Tuning an antibody against a DUF3168 domain-containing protein

The target is a DUF3168 domain-containing protein, with this sequence: MIEIHLNTRLAPLVDGRLYPGVAPEGAAKPYLVYTVVSQPQSFTLSGPDGGGDANVQVTCWSDDHVEALQTAQALLEEATRSGAEGFGCAGAQRVPDDHDAGLYGIGWEFTLTPLE

The site is a mostly helical surface with neighbouring loops. The binder is an antibody Fv with a heavy chain (HC) and a light chain (LC), starting as: VH: QVQLQESGPGLVKPSETLSLTCTVSGGSKTFSIFFWGWIRQPPGKGLEWIGSIHSSGITNYNPSLKSRVTISVDTSKNQFSLKMNSMTAADTAVYYCARVVHLIIYGGGERPVYFVSYWGQGTLVTVSS VL: QSALTQPPSVSGAPGQRVAISCTGSSALIGPNNEVHWYQQLPRTAPKLLIYGNTKRPSGVPDRFSGSQSGTSASLVITGLQPEDEADYFCQSFDNSLRAAVFGTGTKVTVL

Predicted structure:
């Protein structure tokens, strides 16, 4: 599953603070939130093949704008690092920056190719 | 809150090597994310950038100093260091360690963002015999 | 002379407006080269004052503002206060040299 590889690759950037969908209340900053936006499936004669490329949005959140900026850069560099395990990155697009409830959100939408 | 503390000798003899260490505390969760840098200021003068390093080993050096400067990082101790060879009286300055924001934009245009988000308090290094 | 040039000094009375210019080549200041500003109070380390041409970090009063046009950037202090007496440095990044460049510095004197 792509979620296992996201955790293995990305959680170390933020000392394990990688959360699917929404962060817990009171989460320490900075943290990462991810959403699997889409993962089209193709089929074989025996059923789905386990997934094609996944579109995953990952957002860095912090109450310090410069910390969010630098964390988002580190996220981009790790997600796109060539030769890394679990997935490769076929594309990255900056998502609109967000500022909500005193937190800055800066993120990317990645196109990730699962590796067997 | 992140804090930066310079340590090392305040006095260096001409032709010897300066060795300074910066210890990062309060921000150990973010040490591998940021770049870390050195800037100096001769007494009564302006600021001169020396260089910066990321925990991955990526470095940038002031071209005028590059031949005698080495910046290194020790992620296990949350420390980074400056070595500067062949010191002269002209190298007498306050040396600051720094947390650096360095963003590299991928794609068709490079738009690097580079600025110092936090400064250490500085340590005076005097070069005299 | 691949430097960022600032006036050596500017002065103003309390409550007045002062402006500090920072000029350089198109390699240092332009649409793709943002300018940052630092305040250095007497006998202290510099502190980040403005980043990305215009942005203030938390804790910096809104009487400090930055702008950029062409190959020039400007720091403006409105409502000048006695505690604003300091040295001010601009800074950018030379992409071709991969080198940070500080301005020559401006001493602000409050009369």
């Amino acid at each position: 599953m792509i979620e296992i590889h996201l955790n293995t690759r990305l959680a170390p950037l933020v000392d394990g603070r990688l959360y699917p969908g929404v962060a817990p209340e009171g989460a320490a900053k900075p943290y990462l939130v991810y959403t699997v936006v889409s993962q089209p499936q193709s089929f074989t004669l025996s059923g789905p093949d386990g997934g094609g490329d996944a579109n995953v949005q990952v957002t860095c959140w912090s109450d310090d704008h410069v910390e969010a900026l630098q964390t988002a850069q580190a996220l981009l560099e790790e997600a796109t690092r060539s030769g890394a395990e679990g997935f490769g990155c076929a594309g990255a697009q900056r998502v609109p920056d967000d500022h909500d409830a005193g937190l800055y959100g800066i993120g990317w939408e990645f196109t990730l190719t699962p590796l067997e | 809150q992140v804090q930066l503390q310079e340590s090392g000798p305040g006095l260096v003899k001409p032709s010897e090597t300066l060795s300074l260490t910066c210890t990062v505390s309060g921000g150990s969760k973010t040490f591998s994310i940021f770049f870390w840098g050195w800037i100096r200021q001769p007494p009564g003068k302006g600021l001169e950038w020396i260089g910066s390093i990321h925990s991955s080993g990526i470095t940038n050096y002031n071209p005028s100093l590059k031949s005698r400067v080495t910046i290194s990082v020790d992620t296990s101790k949350n420390q980074f260091s400056l070595k500067m060879n062949s010191m002269t009286a002209a190298d007498t300055a306050v040396y600051y360690c720094a947390r650096v924001v360095h963003l590299i934009i991928y794609g068709g245009g490079e738009r690097p963002v580079y600025f110092v988000s936090y400064w250490g308090q500085g340590t005076l290094v005097t070069v005299s015999s | 002379q691949s430097a960022l040039t600032q006036p050596p000094s500017v002065s103003g009375a309390p409550g007045q407006r002062v402006a500090i210019s920072c000029t350089g080549s198109s390699a240092l200041i332009g649409p793709n080269n943002e300018v940052h500003w630092y305040q250095q109070l007497p006998r202290t380390a510099p502190k980040l004052l403005i980043y990305g041409n215009t942005k203030r970090p938390s804790g910096v009063p809104d009487r400090f503002s930055g702008s950029q046009s062409g190959t020039s950037a400007s720091l403006v202090i409105t409502g000048l206060q006695p505690e604003d007496e300091a040295d001010y440095f601009c800074q950018s990044f030379d992409n071709s040299l991969r080198a940070a460049v500080f301005g020559t510095g401006t001493k602000v004197t409050v009369l």

Numbering is sequential along each chain. Initially, HC Ile33, Phe34 and Leu103 surround target Gln70, while the backbone of the third HC binding loop, CDR-H3, hydrogen-bonds to target Gln70 and Gln73. LC Tyr51 rests against target His65 and Val66.

All structures and binding changes here are computed, and none has been checked by experiment. Each round mutates the parent, the best design so far.

1. Problem: What follows from HC Lys29 to Ser, HC Ser117 to Asp and LC Thr54 to Ser? Solution: The variant is predicted to bind better and becomes the parent. HC Lys29 lay against target Asp15 with its positive charge near target Arg17. Serine hydrogen-bonds to that arginine, plausibly turning repulsion into attraction, although the credit cannot be separated. HC Asp117 only grazes target Val66, where serine sat snugly, and LC position 54 has no lasting contact either way.

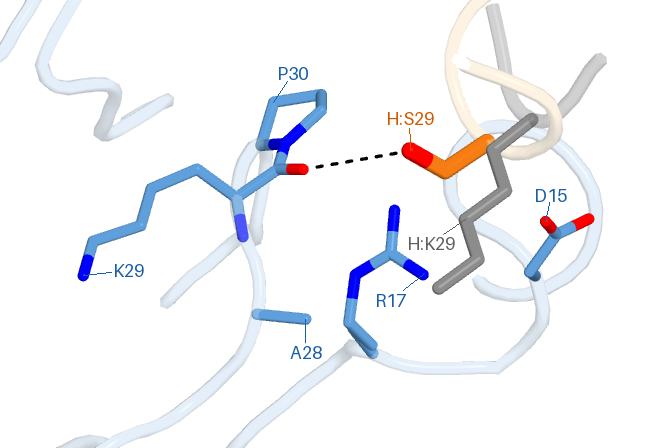
HC Lys29 to Ser near target Asp15 and Arg17, with the old side chain gray, the new one orange and target residues blue. Throughout, dashed lines are the polar contacts of just the one model drawn; the description keeps to bonds found in a majority of the models.

2. Problem: How do HC Ile33 to Met, Tyr106 to Trp and Tyr118 to Trp fare? Solution: They are predicted to be very harmful, and the parent stays. HC Ile33 fitted against target Gln70, Thr71 and Ala74, whereas the tyrosines only brushed the target. Flexible methionine may fill that spot poorly, but the variant cannot be placed reliably, so its contacts are unknown.

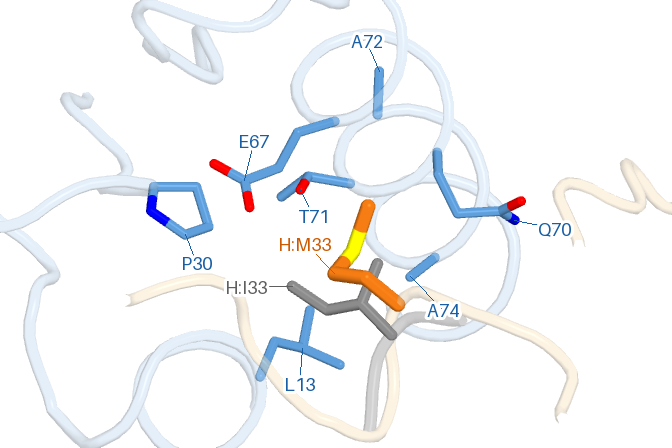
HC Ile33 to Met, overlaid on the parent's pose, near target Gln70, Thr71 and Ala74.

3. Problem: What about HC Phe34 to Leu, Val101 to Tyr and Ile104 to Asn? Solution: The modelled interaction gets much weaker, and the set is dropped. In the parent, HC Phe34 lies against target Glu67 and Gln70, HC Val101 meets target Val66, and HC Ile104 bonds through its backbone to target Gln73. No dependable complex emerges; losing the phenylalanine ring or crowding the valine's space are possible causes.

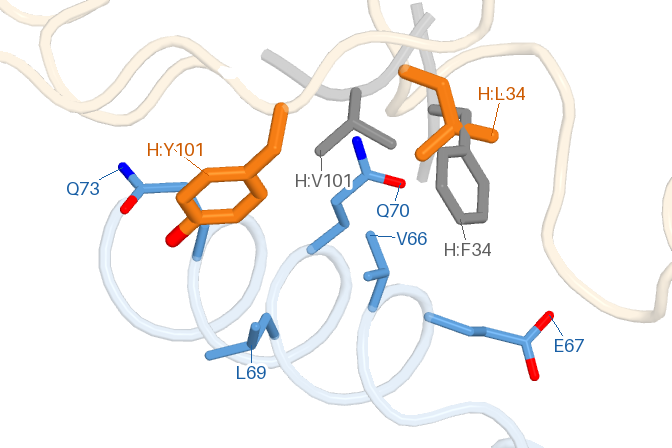
HC Val101 to Tyr and Phe34 to Leu near target Val66, Glu67 and Gln70.

4. Problem: What do HC Ser28 to Tyr, HC Phe34 to Pro and LC Tyr51 to Phe do? Solution: They are predicted to be strongly deleterious and are discarded. HC Ser28 had no stable contact, and LC Tyr51 leaned on target Val66. The new arrangement is uncertain, but proline removes both the ring at HC position 34 and a backbone hydrogen-bond donor, and could distort the loop.

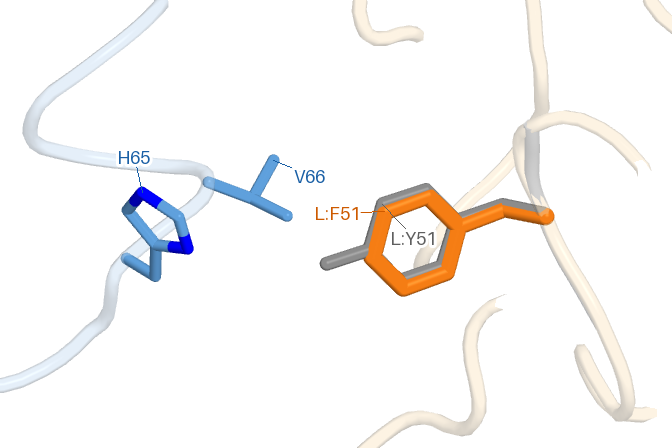
LC Tyr51 to Phe, overlaid on the parent's pose, beside target His65 and Val66.

5. Problem: Where do HC Arg99 to Lys, HC Tyr106 to Glu and LC Tyr51 to Lys lead? Solution: The variant comes out far behind in the prediction, with no trustworthy placement, and the parent remains. HC Arg99 only skimmed target Asp64 and Glu67. Charged lysine may suit target Val66 less than the LC tyrosine ring did, and HC Glu106 might repel nearby target Glu77.

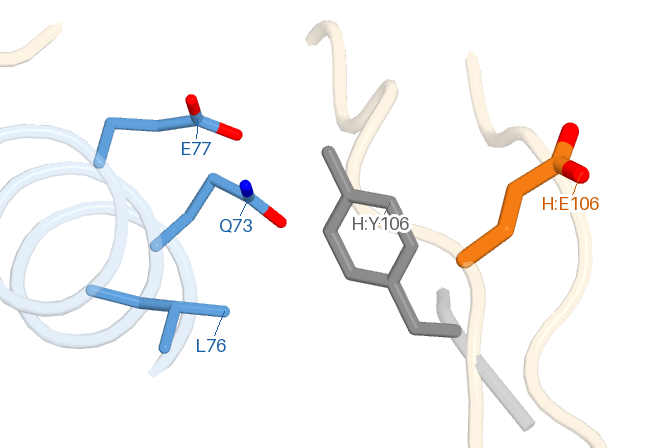
HC Tyr106 to Glu, overlaid on the parent's pose, near target Gln73, Leu76 and Glu77.

6. Problem: What is the effect of HC Ser32 to Arg and Tyr114 to Glu? Solution: The pair is predicted to be beneficial and is carried forward. HC Ser32 hardly reached target Leu13, whereas the longer arginine donates a hydrogen bond to the backbone of target Pro12. That bond is the likelier explanation, since HC position 114 has no persistent contact before or after.

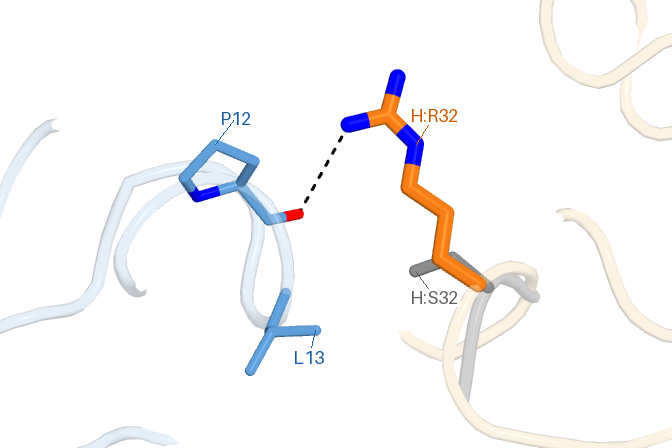
HC Ser32 to Arg beside target Pro12 and Leu13.

7. Problem: How does the parent respond to HC Ile104 to Asn, Gly108 to Pro and Pro112 to Thr? Solution: The modelled interaction gets stronger, giving a new parent. HC Asn104 gives up isoleucine's packing against target Gln73 but keeps the backbone hydrogen bond, and the other two positions stay out of steady contact. Elsewhere, HC Tyr106 gains a hydrogen bond to target Glu77, and LC Tyr51 and Lys55 settle against target His65. Relocating a rigid proline may reshape CDR-H3 to allow this. The result also suggests that the asparagine was not the main trouble in round 3.

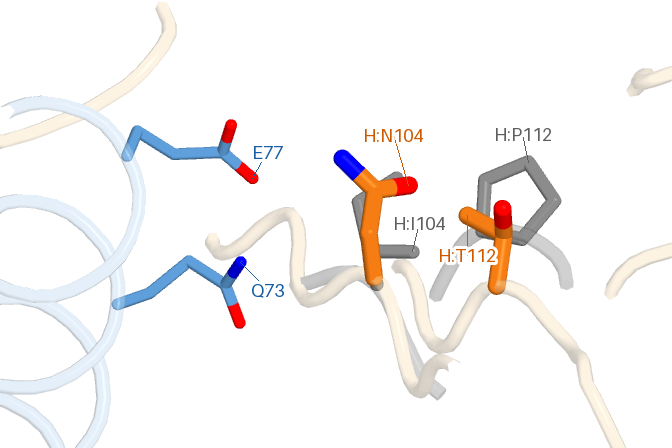
HC Ile104 to Asn and Pro112 to Thr, with target Gln73 and Glu77.

8. Problem: What comes of HC Arg111 to Tyr and Val116 to Phe? Solution: They are predicted to be neutral, so the parent stays. Neither position engages the target before or after. HC Ser29 gains a backbone hydrogen bond to target Asp15, perhaps offsetting the packing lost between HC Asp117 and target Val66 and between LC Tyr51 and target His65.

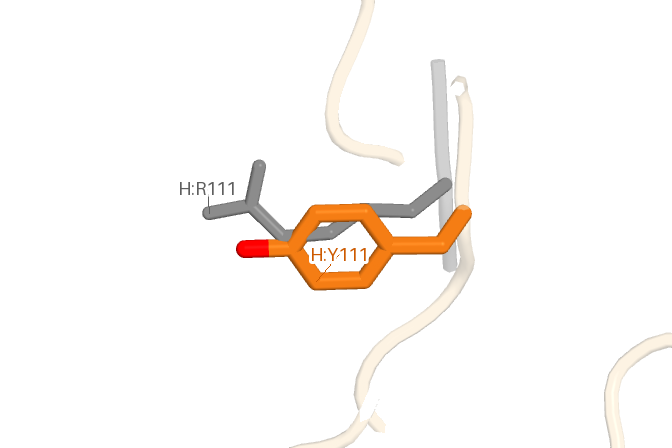
HC Arg111 to Tyr, with no target residue near enough to draw.

9. Problem: What happens with HC Phe34 to Val, Val101 to Lys and Phe115 to Arg? Solution: The variant is predicted to bind far worse and is set aside. HC Phe115 covered target Val66, with HC Val101 at its fringe. The mutations would put two charges near that nonpolar side chain and take a ring away from target Gln70. Either could be costly, though the new geometry is unresolved.

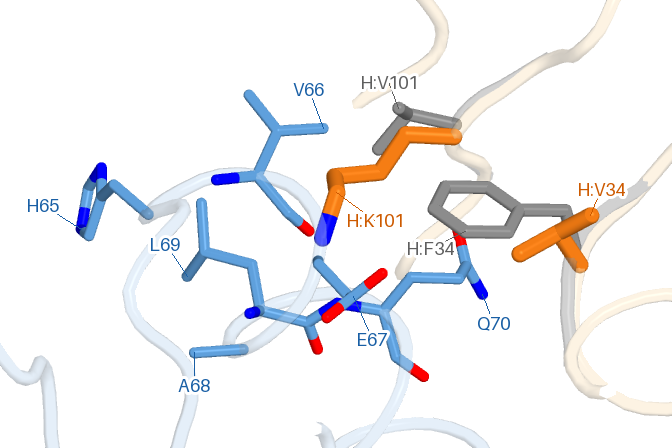
HC Val101 to Lys and Phe34 to Val, overlaid on the parent's pose, near target Val66 and Gln70.

10. Problem: How do HC Phe34 to Met, HC Asp117 to Gln and LC Tyr51 to Phe compare with the parent? Solution: They come out behind in the prediction and are not kept. HC Met34 still meets target Gln70. LC Phe51 retains target Val66 but, lacking the hydroxyl, loses the hydrogen bond to target His65 along with the packing there. HC Gln117 and Tyr118 gain hydrogen bonds to target Asp64, and HC Arg99 forms salt bridges with target Asp64 and Glu67. These polar additions apparently fail to compensate.

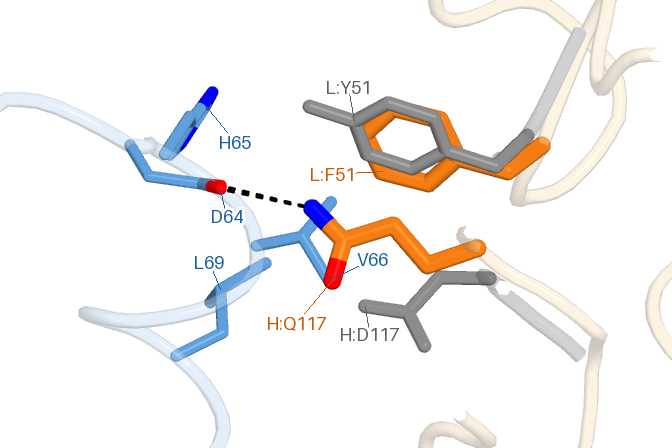
LC Tyr51 to Phe and HC Asp117 to Gln near target Asp64, His65 and Val66.

11. Problem: What do HC Phe35 to Trp and Arg111 to Tyr bring? Solution: They are predicted to be harmless but offer no gain, leaving the parent in place. Neither the old nor the new side chains hold a target contact, which probably explains the tolerance.

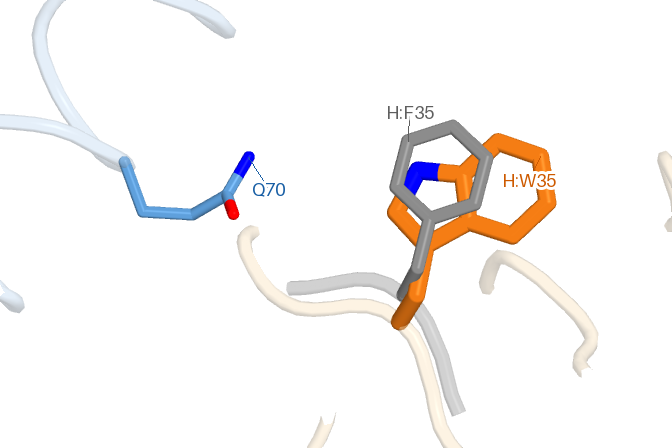
HC Phe35 to Trp, with target Gln70.

12. Problem: What results from HC Ser29 to Ile and LC Tyr51 to Met? Solution: The pair is predicted to be highly deleterious and is dropped. HC Ser29 hydrogen-bonded to target Arg17, and LC Tyr51 to target His65. No reliable structure results, but both replacements lack a hydroxyl and presumably forfeit those bonds.

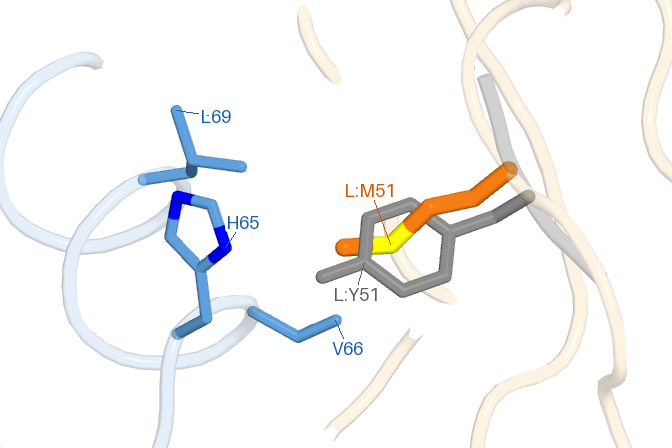
LC Tyr51 to Met near target His65, Val66 and Leu69.

13. Problem: What if HC Phe35 to Trp, Arg111 to Tyr and Val116 to Phe are combined? Solution: The variant comes out about level in the prediction, and the parent stands. None of these positions holds onto the target, and HC Asp117 slips off target Val66 at little apparent cost.

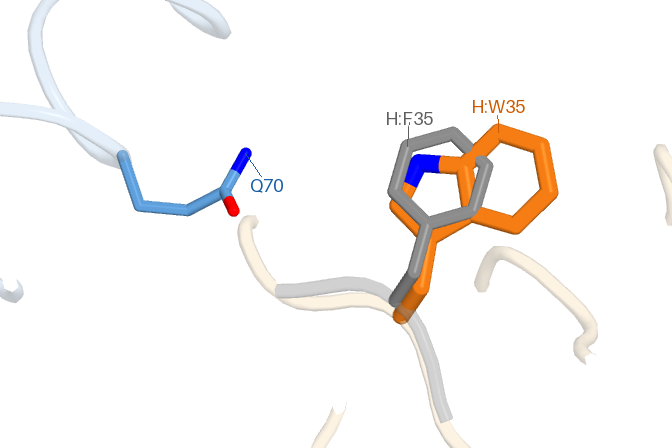
HC Phe35 to Trp near target Gln70.

14. Problem: How do HC Arg111 to Tyr, HC Val116 to Phe and LC Lys55 to Gln perform? Solution: The set is predicted to be neutral and is not adopted. LC Lys55 rested against target His65, and glutamine does not. The other contact changes and the outcome match round 8, suggesting that this lysine contact is dispensable.

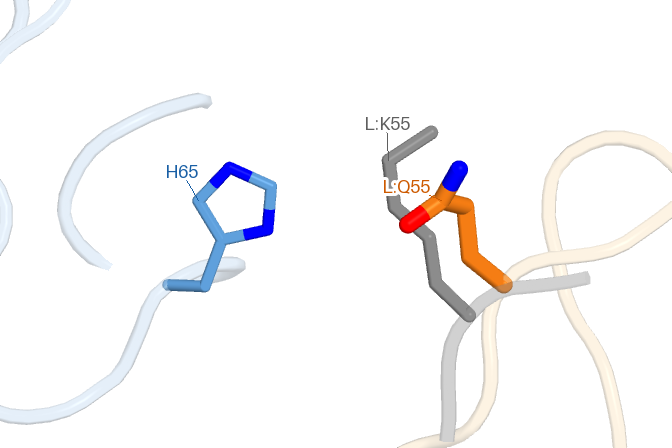
LC Lys55 to Gln beside target His65.

15. Problem: And HC Thr59 to Ala with HC Val116 to Phe and LC Lys55 to Gln? Solution: The modelled interaction is essentially unchanged, so the parent is retained. Neither mutated HC position has a regular target partner. Packing again loosens at target His65 and Val66, but the hydrogen bond from LC Tyr51 survives and may matter more.

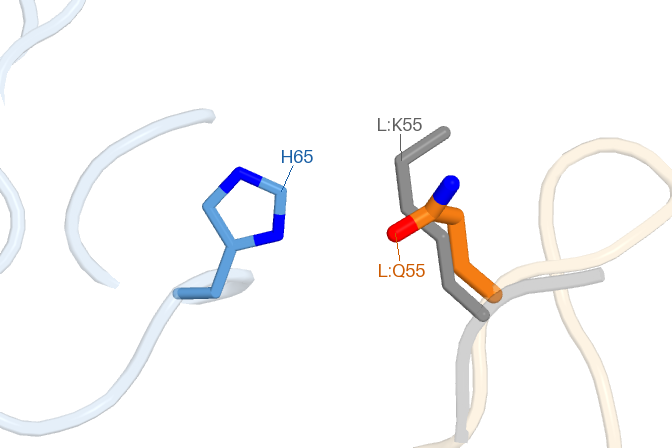
LC Lys55 to Gln, with target His65.

16. Problem: What follows HC Tyr106 to Ser, HC Phe115 to Leu and LC Tyr51 to Arg? Solution: The variant is predicted to bind much worse and is discarded. HC Tyr106 lay against target Leu76 and Glu77 and hydrogen-bonded to the latter, while the other two rings covered target Val66. Removing aromatics at both ends of the helical site plausibly undermines the fit, although no credible complex is available to inspect.

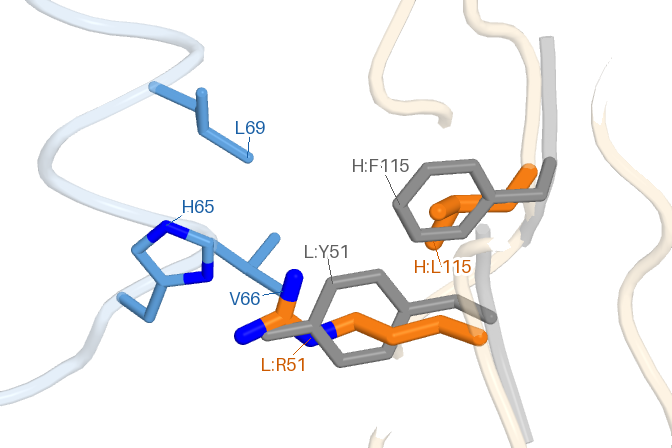
LC Tyr51 to Arg and HC Phe115 to Leu, overlaid on the parent's pose, near target His65 and Val66.

17. Problem: What do HC Asn104 to Thr and Asp117 to Tyr do? Solution: They are predicted to be harmful, and the parent stays. HC Thr104 preserves the backbone bond to target Gln73. HC Tyr117 keeps contact with target Val66 and adds packing and a hydrogen bond at target Asp64. However, LC Tyr51 and Lys55 lose their hold on target His65, hydrogen bond included, perhaps because the bulky ring displaces the LC.

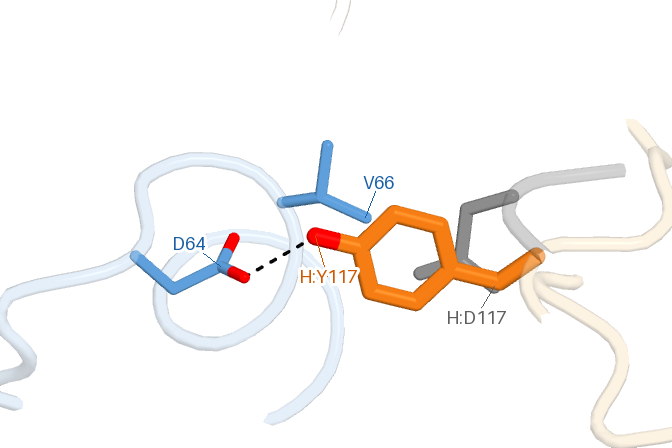
HC Asp117 to Tyr near target Asp64 and Val66.

The best design is that of round 7, which is predicted to bind far better than the start, with moderate confidence in its modelled interface. It carries HC Ser29, Arg32, Asn104, Pro108, Thr112, Glu114 and Asp117, plus LC Ser54.

Its sequence is: VH: QVQLQESGPGLVKPSETLSLTCTVSGGSSTFRIFFWGWIRQPPGKGLEWIGSIHSSGITNYNPSLKSRVTISVDTSKNQFSLKMNSMTAADTAVYYCARVVHLNIYGPGERTVEFVDYWGQGTLVTVSS VL: QSALTQPPSVSGAPGQRVAISCTGSSALIGPNNEVHWYQQLPRTAPKLLIYGNSKRPSGVPDRFSGSQSGTSASLVITGLQPEDEADYFCQSFDNSLRAAVFGTGTKVTVL

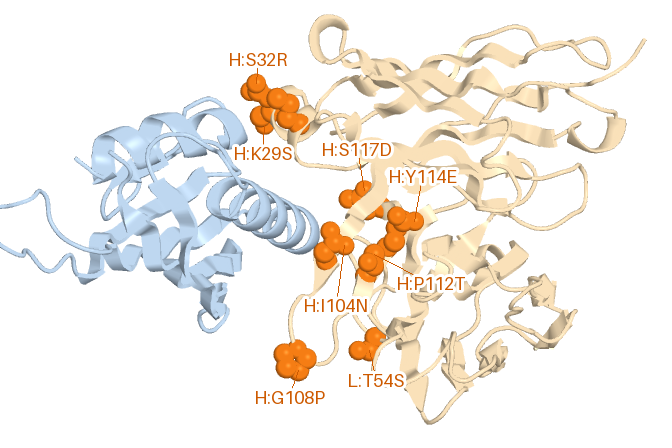
The final complex, with the target pale blue, the binder pale orange and side chains that differ from the start as orange spheres.

What does this target want? Mutations came in groups, so preferences at single positions are inferences. Along the helix, the predictions favor nonpolar and aromatic side chains: HC Ile33, Phe34 and Leu103 around target Gln70, and HC Phe115 with a small HC Val101 by target Val66. They favor a tyrosine at each end, LC Tyr51 for target His65 and HC Tyr106 for target Glu77, each supplying a ring and a hydrogen bond. Between these, HC positions 102 and 104 bond through the backbone, so loop shape probably matters more there than side-chain identity. At the edge, small polar HC Ser29 suits target Arg17, and long HC Arg32 reaches the backbone of target Pro12.

The predictions disfavor positive charge beside target Arg17 or Val66, replacing HC Phe34 or LC Tyr51, and gaining bonds to target Asp64 at the expense of the one to target His65.